How does a small antibody domain hold on to a surface made largely of loops, where prolines and glycines offer little to grip and acidic side chains sit close by? That is the problem posed by this site on a rhodanese-like domain-containing protein from Halobacteria. H31, G32 and P33 form one patch, P54 and G55 another, and G123 to V127 a third, with N131 and D133 nearby. Apolar contacts need shape and surface, exposed backbone needs hydrogen-bonding partners, and D34 and D133 favor positive charge over negative.

The binder is a nanobody. Numbering simply runs along each chain, not by an antibody scheme. Everything said here about structure and binding is inferred by computation; none of it has been observed in an experiment.

Target sequence: MNELDRTADEFLAEARERIDEVSAAEAMDRHGPDGPVFLDVRDETEVREDDVIPGAVHASRSMIEFEADPTSDYHSPAFCPDKRYICYCVVGLRSTFVTDRLREMGYDIANLAGGIEAWRDAGGPVVPYENCDREAAVTEQ

Starting nanobody sequence: QVQLVESGGGLVQPGRSLRLSCAASGYSVKFLYMAWYRQAPGKQRELVASISPTGRTNYADSVKGRFTISRDNGKNTVYLQMNSLKPEDTAVYYCNVYGTNYWGQGTQVTVSS

Co-folded model of the target and the binder:
Amino acid sequence: MNELDRTADEFLAEARERIDEVSAAEAMDRHGPDGPVFLDVRDETEVREDDVIPGAVHASRSMIEFEADPTSDYHSPAFCPDKRYICYCVVGLRSTFVTDRLREMGYDIANLAGGIEAWRDAGGPVVPYENCDREAAVTEQ
Amino acid sequence: QVQLVESGGGLVQPGRSLRLSCAASGYSVKFLYMAWYRQAPGKQRELVASISPTGRTNYADSVKGRFTISRDNGKNTVYLQMNSLKPEDTAVYYCNVYGTNYWGQGTQVTVSS
Repeated sequence: MNELDRTADEFLAEARERIDEVSAAEAMDRHGPDGPVFLDVRDETEVREDDVIPGAVHASRSMIEFEADPTSDYHSPAFCPDKRYICYCVVGLRSTFVTDRLREMGYDIANLAGGIEAWRDAGGPVVPYENCDREAAVTEQ
Repeated sequence: QVQLVESGGGLVQPGRSLRLSCAASGYSVKFLYMAWYRQAPGKQRELVASISPTGRTNYADSVKGRFTISRDNGKNTVYLQMNSLKPEDTAVYYCNVYGTNYWGQGTQVTVSS
């Protein structure tokens, strides 16, 4: 019988020991122009077809290390090492891995436990992607 | 969807007061980071005041000590108390939900002798 050397659950467990997490309630308390940048790491099609957290910036997991690196030709201005981030996806699984990688790169970042679903369950506001103001988070310190 | 309706603007003399209201519907302001912006003729829209869900406030330097933002969650309404008004405060005042393109239609404030 063939088994994988490592499983997704094993990778998640290891990453969770290294990262900071915040609950939906804690994240909602910090949400605002003077708070952390919310980072949506779902796929582009998910984000464009679903609601997002107001003010969130989008960066797909597939390019994240290059977009986050100021020395890369692919650097996105949404990524500034001086800022604080809360990373999220649907339920918090993909964003666990992104949080761990960006933490290793030197970012001040935490994972939103339970993702946007927990955010909604806690009464957190959401907005369609086309109505989200992503520039407010990028230009403020 | 959130809808915002501003009211309370008008023509006043310098040194007088106005209170602006922003009535929200479609979502509870209890959970929202709310802001007042203004835009004078020929100028860019600027942030005036903001209030977090927990009541933390911020103000533009030009209005500190004169303007007060507040929230009444029971009425689902955000207020801007504007005291010691100056001609420079003349603008259309807009209510906004932080992180969104949800804006009210605006209310005109004119300060003139």

In the starting model, binder residues Y33 and Y98 cover the H31–P33 patch, R56 pairs with D34, and the stretch from G99 to Y102 runs along P54, G55, V127, N131 and D133.

### Variant 1: L32Y

What happens when L32, a CDR1 residue packed on target P125, becomes tyrosine?

Prediction: the variant ranks worse than the starting design, which remains the running best. Y32 still packs on P125, but the binder's Y27 loses its own packing there and its hydrogen bond to the backbone of G124. The larger ring probably competes with Y27 for the same small surface.

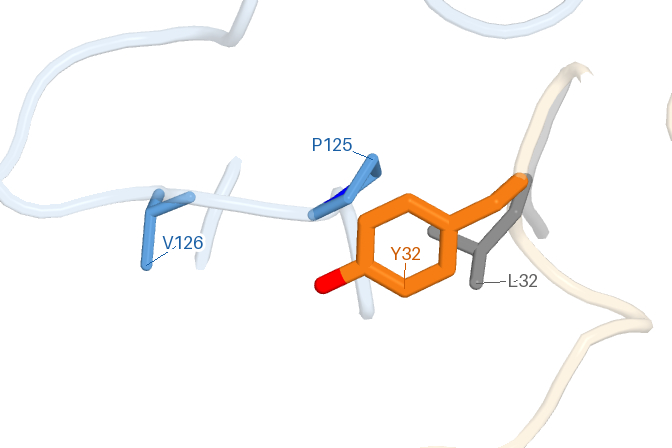
Close-up of L32Y with target residues P125 and V126; the old side chain is gray, the new one orange and the target blue. Here and below, any dashes link polar atoms that lie close in one sampled model; some don't hold up in repeat predictions, and the text doesn't count them.

### Variant 2: Y27S/G99E

Y27 in CDR1 hydrogen-bonds to the backbone of G123 and G124 and packs on P125. G99 in CDR3 pairs backbone to backbone with G55 and D133. How does the interface respond to serine at 27 and glutamate at 99?

Prediction: computed binding goes down sharply, and the starting design stays the running best. Neither new residue is placed with confidence. A negative charge near D133 is a plausible problem, but the two mutations cannot be judged separately.

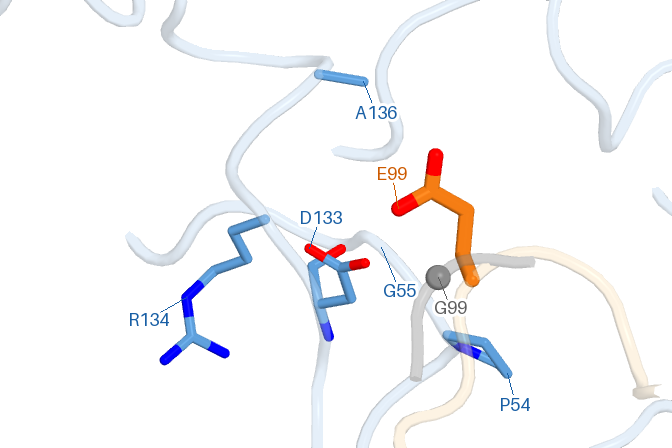
Close-up of G99E with target residues P54, G55, D133, R134 and A136.

### Variant 3: P53I

P53, in CDR2, makes only slight contact with target H31. What does isoleucine do in its place?

Prediction: this variant is expected to be a stronger binder, and it becomes the running best. I53 packs on M28, H31, W119 and P125, and neighboring T54 now reaches M28. These gains come despite the loss of Y27's bond to the G124 backbone, L32's packing on P125 and R56's salt bridge with D34. The likely reason is the greater apolar surface that isoleucine buries.

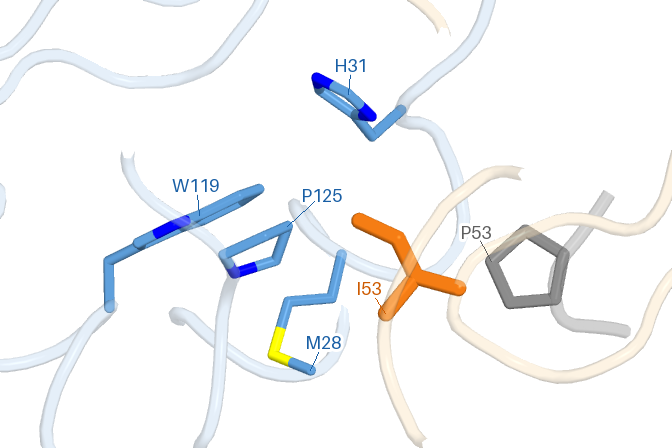
Close-up of P53I with target residues M28, H31, W119 and P125.

### Variant 4: G99A

G99 offers no side chain, only backbone pairing with G55 and D133. Can it accept the smallest possible addition, a methyl group?

Prediction: the modelled interaction gets weaker, so the P53I design is kept. A99 packs on P54 and still pairs with D133, but the backbone bond with G55 is gone. Even a methyl group may take up room that this close approach needs.

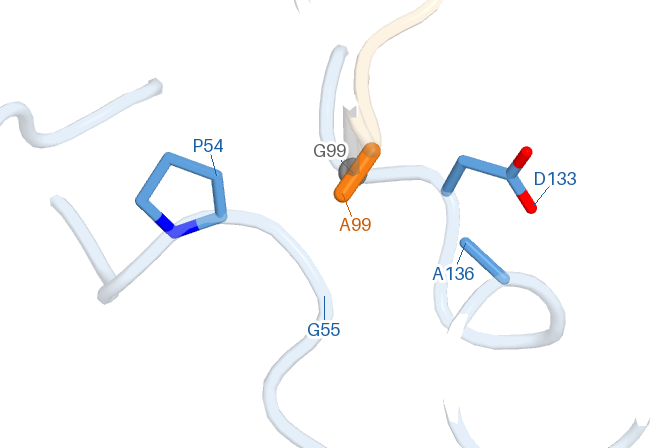
Close-up of G99A with target residues P54, G55, D133 and A136.

### Variant 5: T100R/Y102F

T100 packs on P54 and V127; Y102 packs on V127 and N131 and hydrogen-bonds to N131. What follows if T100 becomes arginine while Y102 loses its hydroxyl?

Prediction: the pair ranks worse, and the running best is unchanged. R100 gains a salt bridge with E130, but F102 only grazes that residue and no longer engages V127 or N131. The whole pose shifts: L32 regains P125, while T54 loses D29 and Y98 loses its hydrogen bond to the G32 backbone. The new charge pair seems not to repay these losses, though the share of each mutation is unknown.

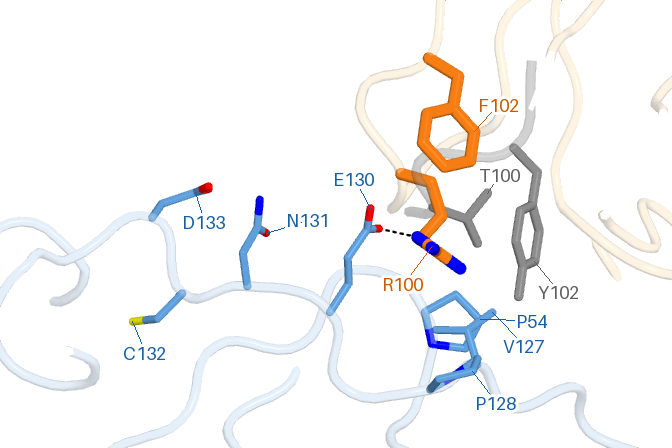
Close-up of T100R and Y102F with target residues P54, V127, P128, E130, N131, C132 and D133.

### Variant 6: Y98R

Y98 lies across H31, G32, P33 and A136 and hydrogen-bonds to the backbone of G32. Would arginine serve here?

Prediction: predicted binding is greatly reduced, and the running best stands. R98 has no reliable position in the model. A flexible, charged chain is probably a poor substitute for an aromatic ring against such small, mostly apolar neighbors.

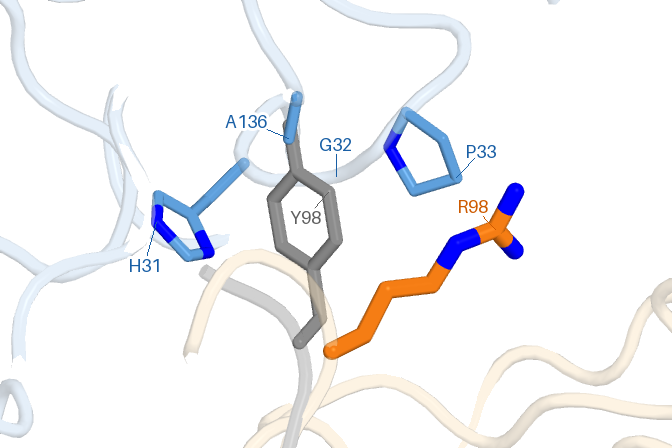
Close-up of Y98R, laid onto the earlier design's pose, with target residues H31, G32, P33 and A136.

### Variant 7: Y102H

Y102 packs on V127 and N131 and hydrogen-bonds to N131. How does histidine, a smaller and more polar ring, compare?

Prediction: it is expected to be a far weaker binder, so Y102 stays. H102 still packs on N131 but loses both V127 and the hydrogen bond. The smaller ring probably covers too little of the surface.

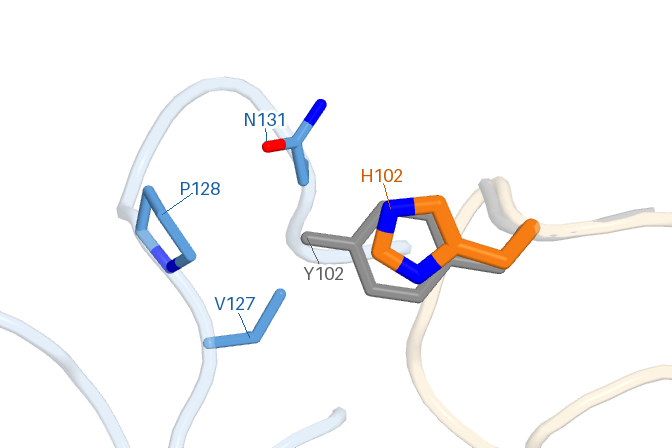
Close-up of Y102H with target residues V127, P128 and N131.

### Variant 8: F31Y/T100S

F31 packs on G123, and T100 on P54 and V127. What if F31 gains a hydroxyl and T100 loses a methyl?

Prediction: predicted binding is essentially unchanged, and neither mutation is adopted. Y31 keeps the G123 contact, while S100 makes only light contact with V127, N131, C132 and D133. Both changes are small in size, which may be why the result barely moves.

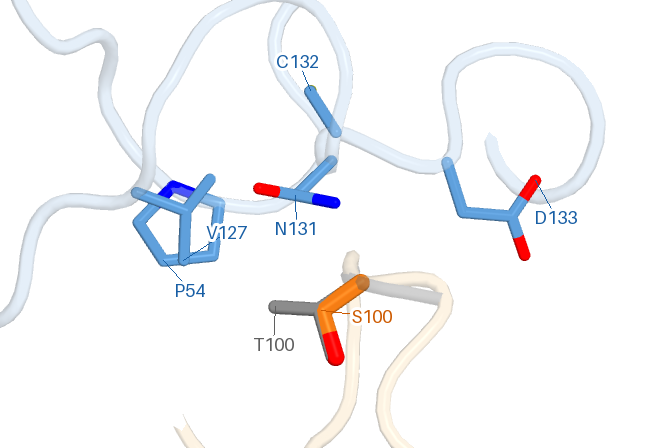
Close-up of T100S with target residues P54, V127, N131, C132 and D133.

### Variant 9: Y33F

Y33 packs on H31, G32 and P33. Does its hydroxyl matter?

Prediction: computed binding holds level, and the running best keeps Y33. F33 still packs on G32 and P33, though no longer on H31. The hydroxyl had no hydrogen bond to the target in the model, so its removal plausibly costs little.

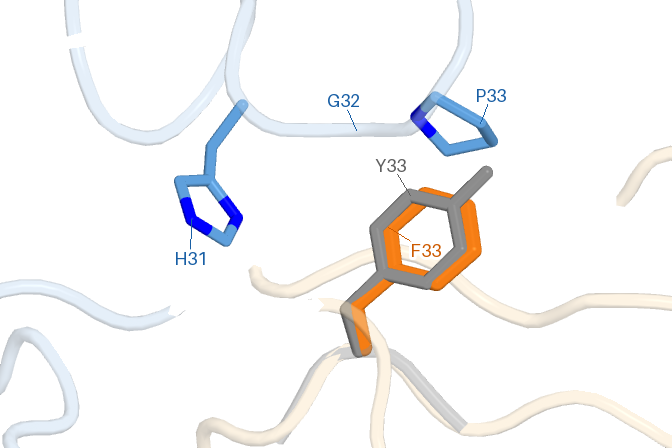
Close-up of Y33F with target residues H31, G32 and P33.

### Variant 10: F31T

F31 packs on G123. What does a small, polar threonine do there?

Prediction: the modelled interaction gets stronger, and F31T joins P53I in the running best. T31 still packs on G123 and now hydrogen-bonds to its backbone. Phenylalanine's side chain cannot make such a bond, which may account for the gain.

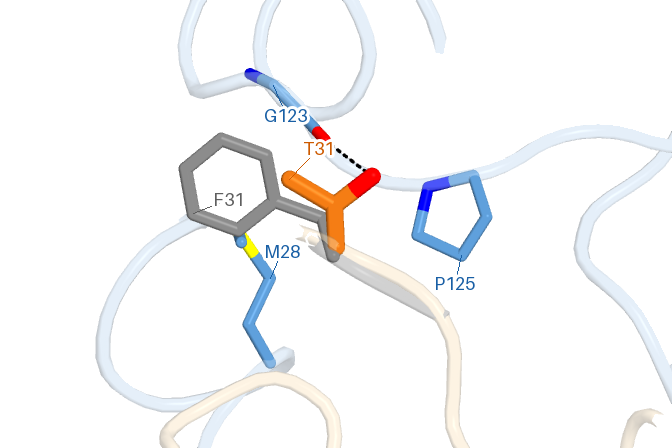
Close-up of F31T with target residues M28, G123 and P125.

### Variant 11: R56G

R56 hydrogen-bonds to the backbone of D29 and forms a salt bridge with its side chain. What is lost if the side chain is removed altogether?

Prediction: the variant ranks about level with the running best, which keeps R56. G56 has no lasting contact with the target. Charge pairs exposed to water often contribute little, which would fit this result.

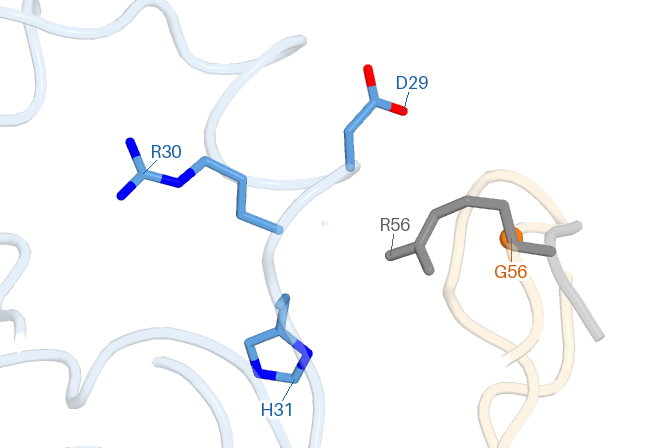
Close-up of R56G with target residues D29, R30 and H31.

### Variant 12: Y33P/N101T

The binder's Y33 packs on H31, G32 and P33. N101 pairs with N131 through its backbone, and its side chain packs on and hydrogen-bonds to the same residue. How do proline at 33 and threonine at 101 compare?

Prediction: computed binding goes up, and both mutations enter the running best. The binder's P33 packs on H31 and P125. T101 keeps N101's contacts and adds a hydrogen bond to the N131 backbone. L47 and S50 now pack on the target's P33, perhaps because the smaller proline leaves them room. R56 trades its D29 salt bridge for a bond to the R30 backbone, and Y98 loses its bond to G32. Which mutation matters more is unresolved.

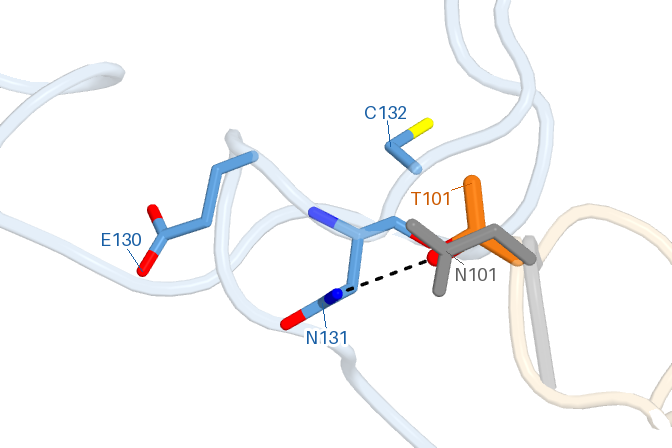
Close-up of N101T with target residues E130, N131 and C132.

### Variant 13: Y27I/Y102S

Y27 now hydrogen-bonds to the backbone of V126, while Y102 holds V127 and N131 as before. What if they become isoleucine and serine?

Prediction: this pair ranks far worse, and the running best is retained. Neither new side chain keeps a steady contact. V29 leaves P125, T100 leaves P54, and G99 loses its backbone bond with D133; the binder's P33 gains P54. Serine is probably too small to replace the tyrosine ring, but the part played by Y27I cannot be separated.

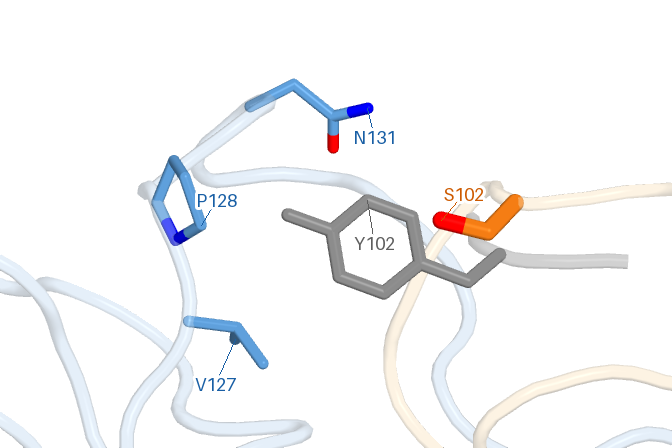
Close-up of Y102S with target residues V127, P128 and N131.

### Variant 14: Y27T/Y98W

Y27 bonds to the V126 backbone, and Y98 packs on H31, G32, P33 and A136. What do threonine at 27 and tryptophan at 98 bring?

Prediction: predicted binding is improved, and both mutations are carried forward. T27 has no steady contact. W98 keeps all of Y98's packing, adds A137 and hydrogen-bonds to E140. Tryptophan's larger aromatic surface is a likely contributor, although the two mutations were not tested apart.

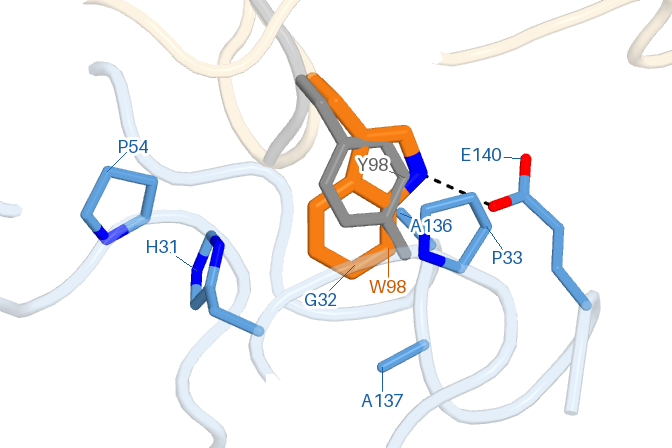
Close-up of Y98W with target residues H31, G32, P33, P54, A136, A137 and E140.

### Variant 15: T31D/S50N

T31 now only brushes P125, and S50 packs on the target's P33. How do aspartate and asparagine fare at these positions?

Prediction: the modelled interaction is much the same, so neither is adopted. D31 lightly touches G123 and P125, and N50 still packs on P33. L32 gains P125 and N58 a hydrogen bond to D34, while V29 and the binder's P33 leave P125 and R56 loses the R30 backbone. Gains and losses may simply cancel.

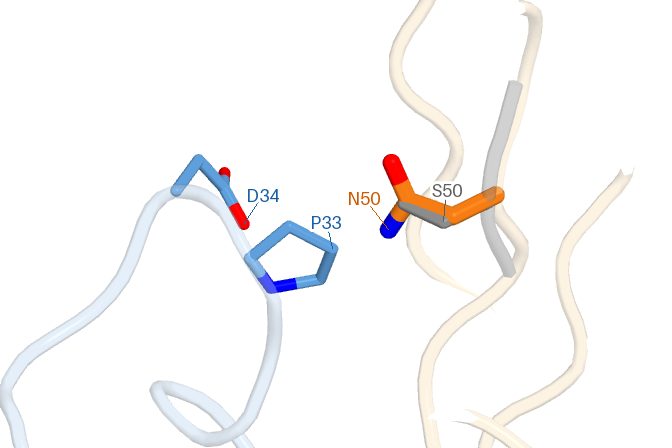
Close-up of S50N with target residues P33 and D34.

### Variant 16: R56H/W98Y

R56 now hydrogen-bonds to the backbone of D29, R30 and H31 and forms a salt bridge with D34. W98 covers H31 to P33, A136 and A137 and bonds to E140. What happens with histidine at 56 and tyrosine back at 98?

Prediction: this is expected to be a weaker binder, and the running best keeps R56 and W98. H56 retains only a hydrogen bond to D34. Y98 loses its packing on A137 and its bond to E140, bonding to the A137 backbone instead. Both new side chains are smaller and reach fewer residues, a plausible cause, but their effects are not separated.

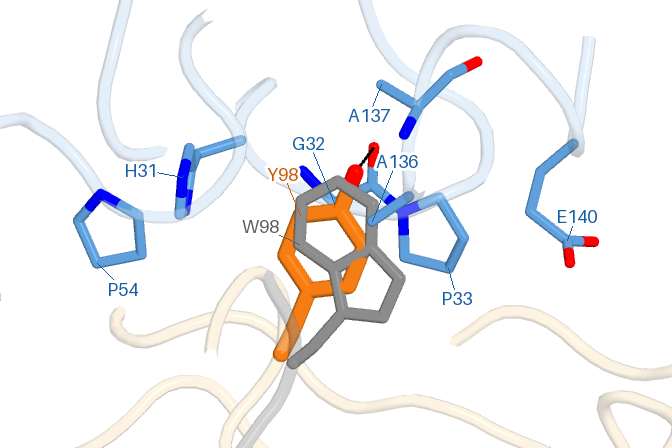
Close-up of W98Y with target residues H31, G32, P33, P54, A136, A137 and E140.

### Variant 17: V29I/T31V

V29 packs on P125, and T31 lightly touches it. Do two greasier side chains, isoleucine and valine, improve this edge?

Prediction: computed binding is about the same, and the running best stays as it is. I29 has no steady contact, V31 only brushes G123 and P125, and the binder's P33 also leaves P125. The contacts alone do not explain why these losses cost so little.

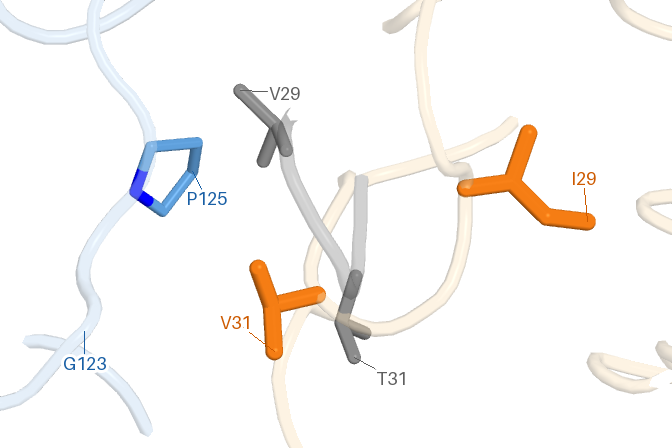
Close-up of T31V and V29I with target residues G123 and P125.

### The design that results

The overall best is the Y27T/Y98W variant, which also carries P53I, F31T, Y33P and N101T. It is predicted to bind far better than the starting nanobody.

Final nanobody sequence: QVQLVESGGGLVQPGRSLRLSCAASGTSVKTLPMAWYRQAPGKQRELVASISITGRTNYADSVKGRFTISRDNGKNTVYLQMNSLKPEDTAVYYCNVWGTTYWGQGTQVTVSS

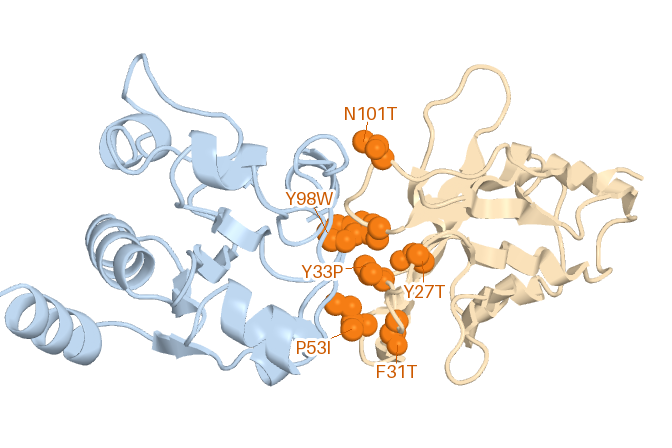
The whole final complex, with the target pale blue, the binder pale orange, and the side chains that differ from the start as orange spheres.

### What does this target want from a binder?

The predictions favor a broad aromatic residue at 98, lying over H31, G32, P33 and the A136–A137 edge. Arginine there is strongly disfavored; tryptophan looks better than tyrosine, though only in paired tests. Position 102 favors tyrosine, which both packs on V127 and N131 and hydrogen-bonds to N131. Histidine fares far worse, and phenylalanine and serine also appear in poorer variants, each alongside another mutation.

Position 53 favors an apolar side chain large enough to reach H31, W119 and P125. Position 99 favors glycine: alanine alone is worse, and glutamate appears in a much worse pair. Position 101 accepts threonine, which keeps the bonds to N131, and proline at 33 suits the same improved design, with their separate merits unknown.

Other positions are more forgiving. Threonine at 31 improves on phenylalanine, but later swaps there, each paired with another mutation, change little. At 100, serine is tolerated alongside F31Y. Arginine at 56 makes many contacts, yet removing it in an earlier background costs nothing clear, so its value remains open.

What the predictions advise against is bulk at 99, charge in place of the aromatic ring at 98, and trading the tyrosine at 102 for a smaller side chain.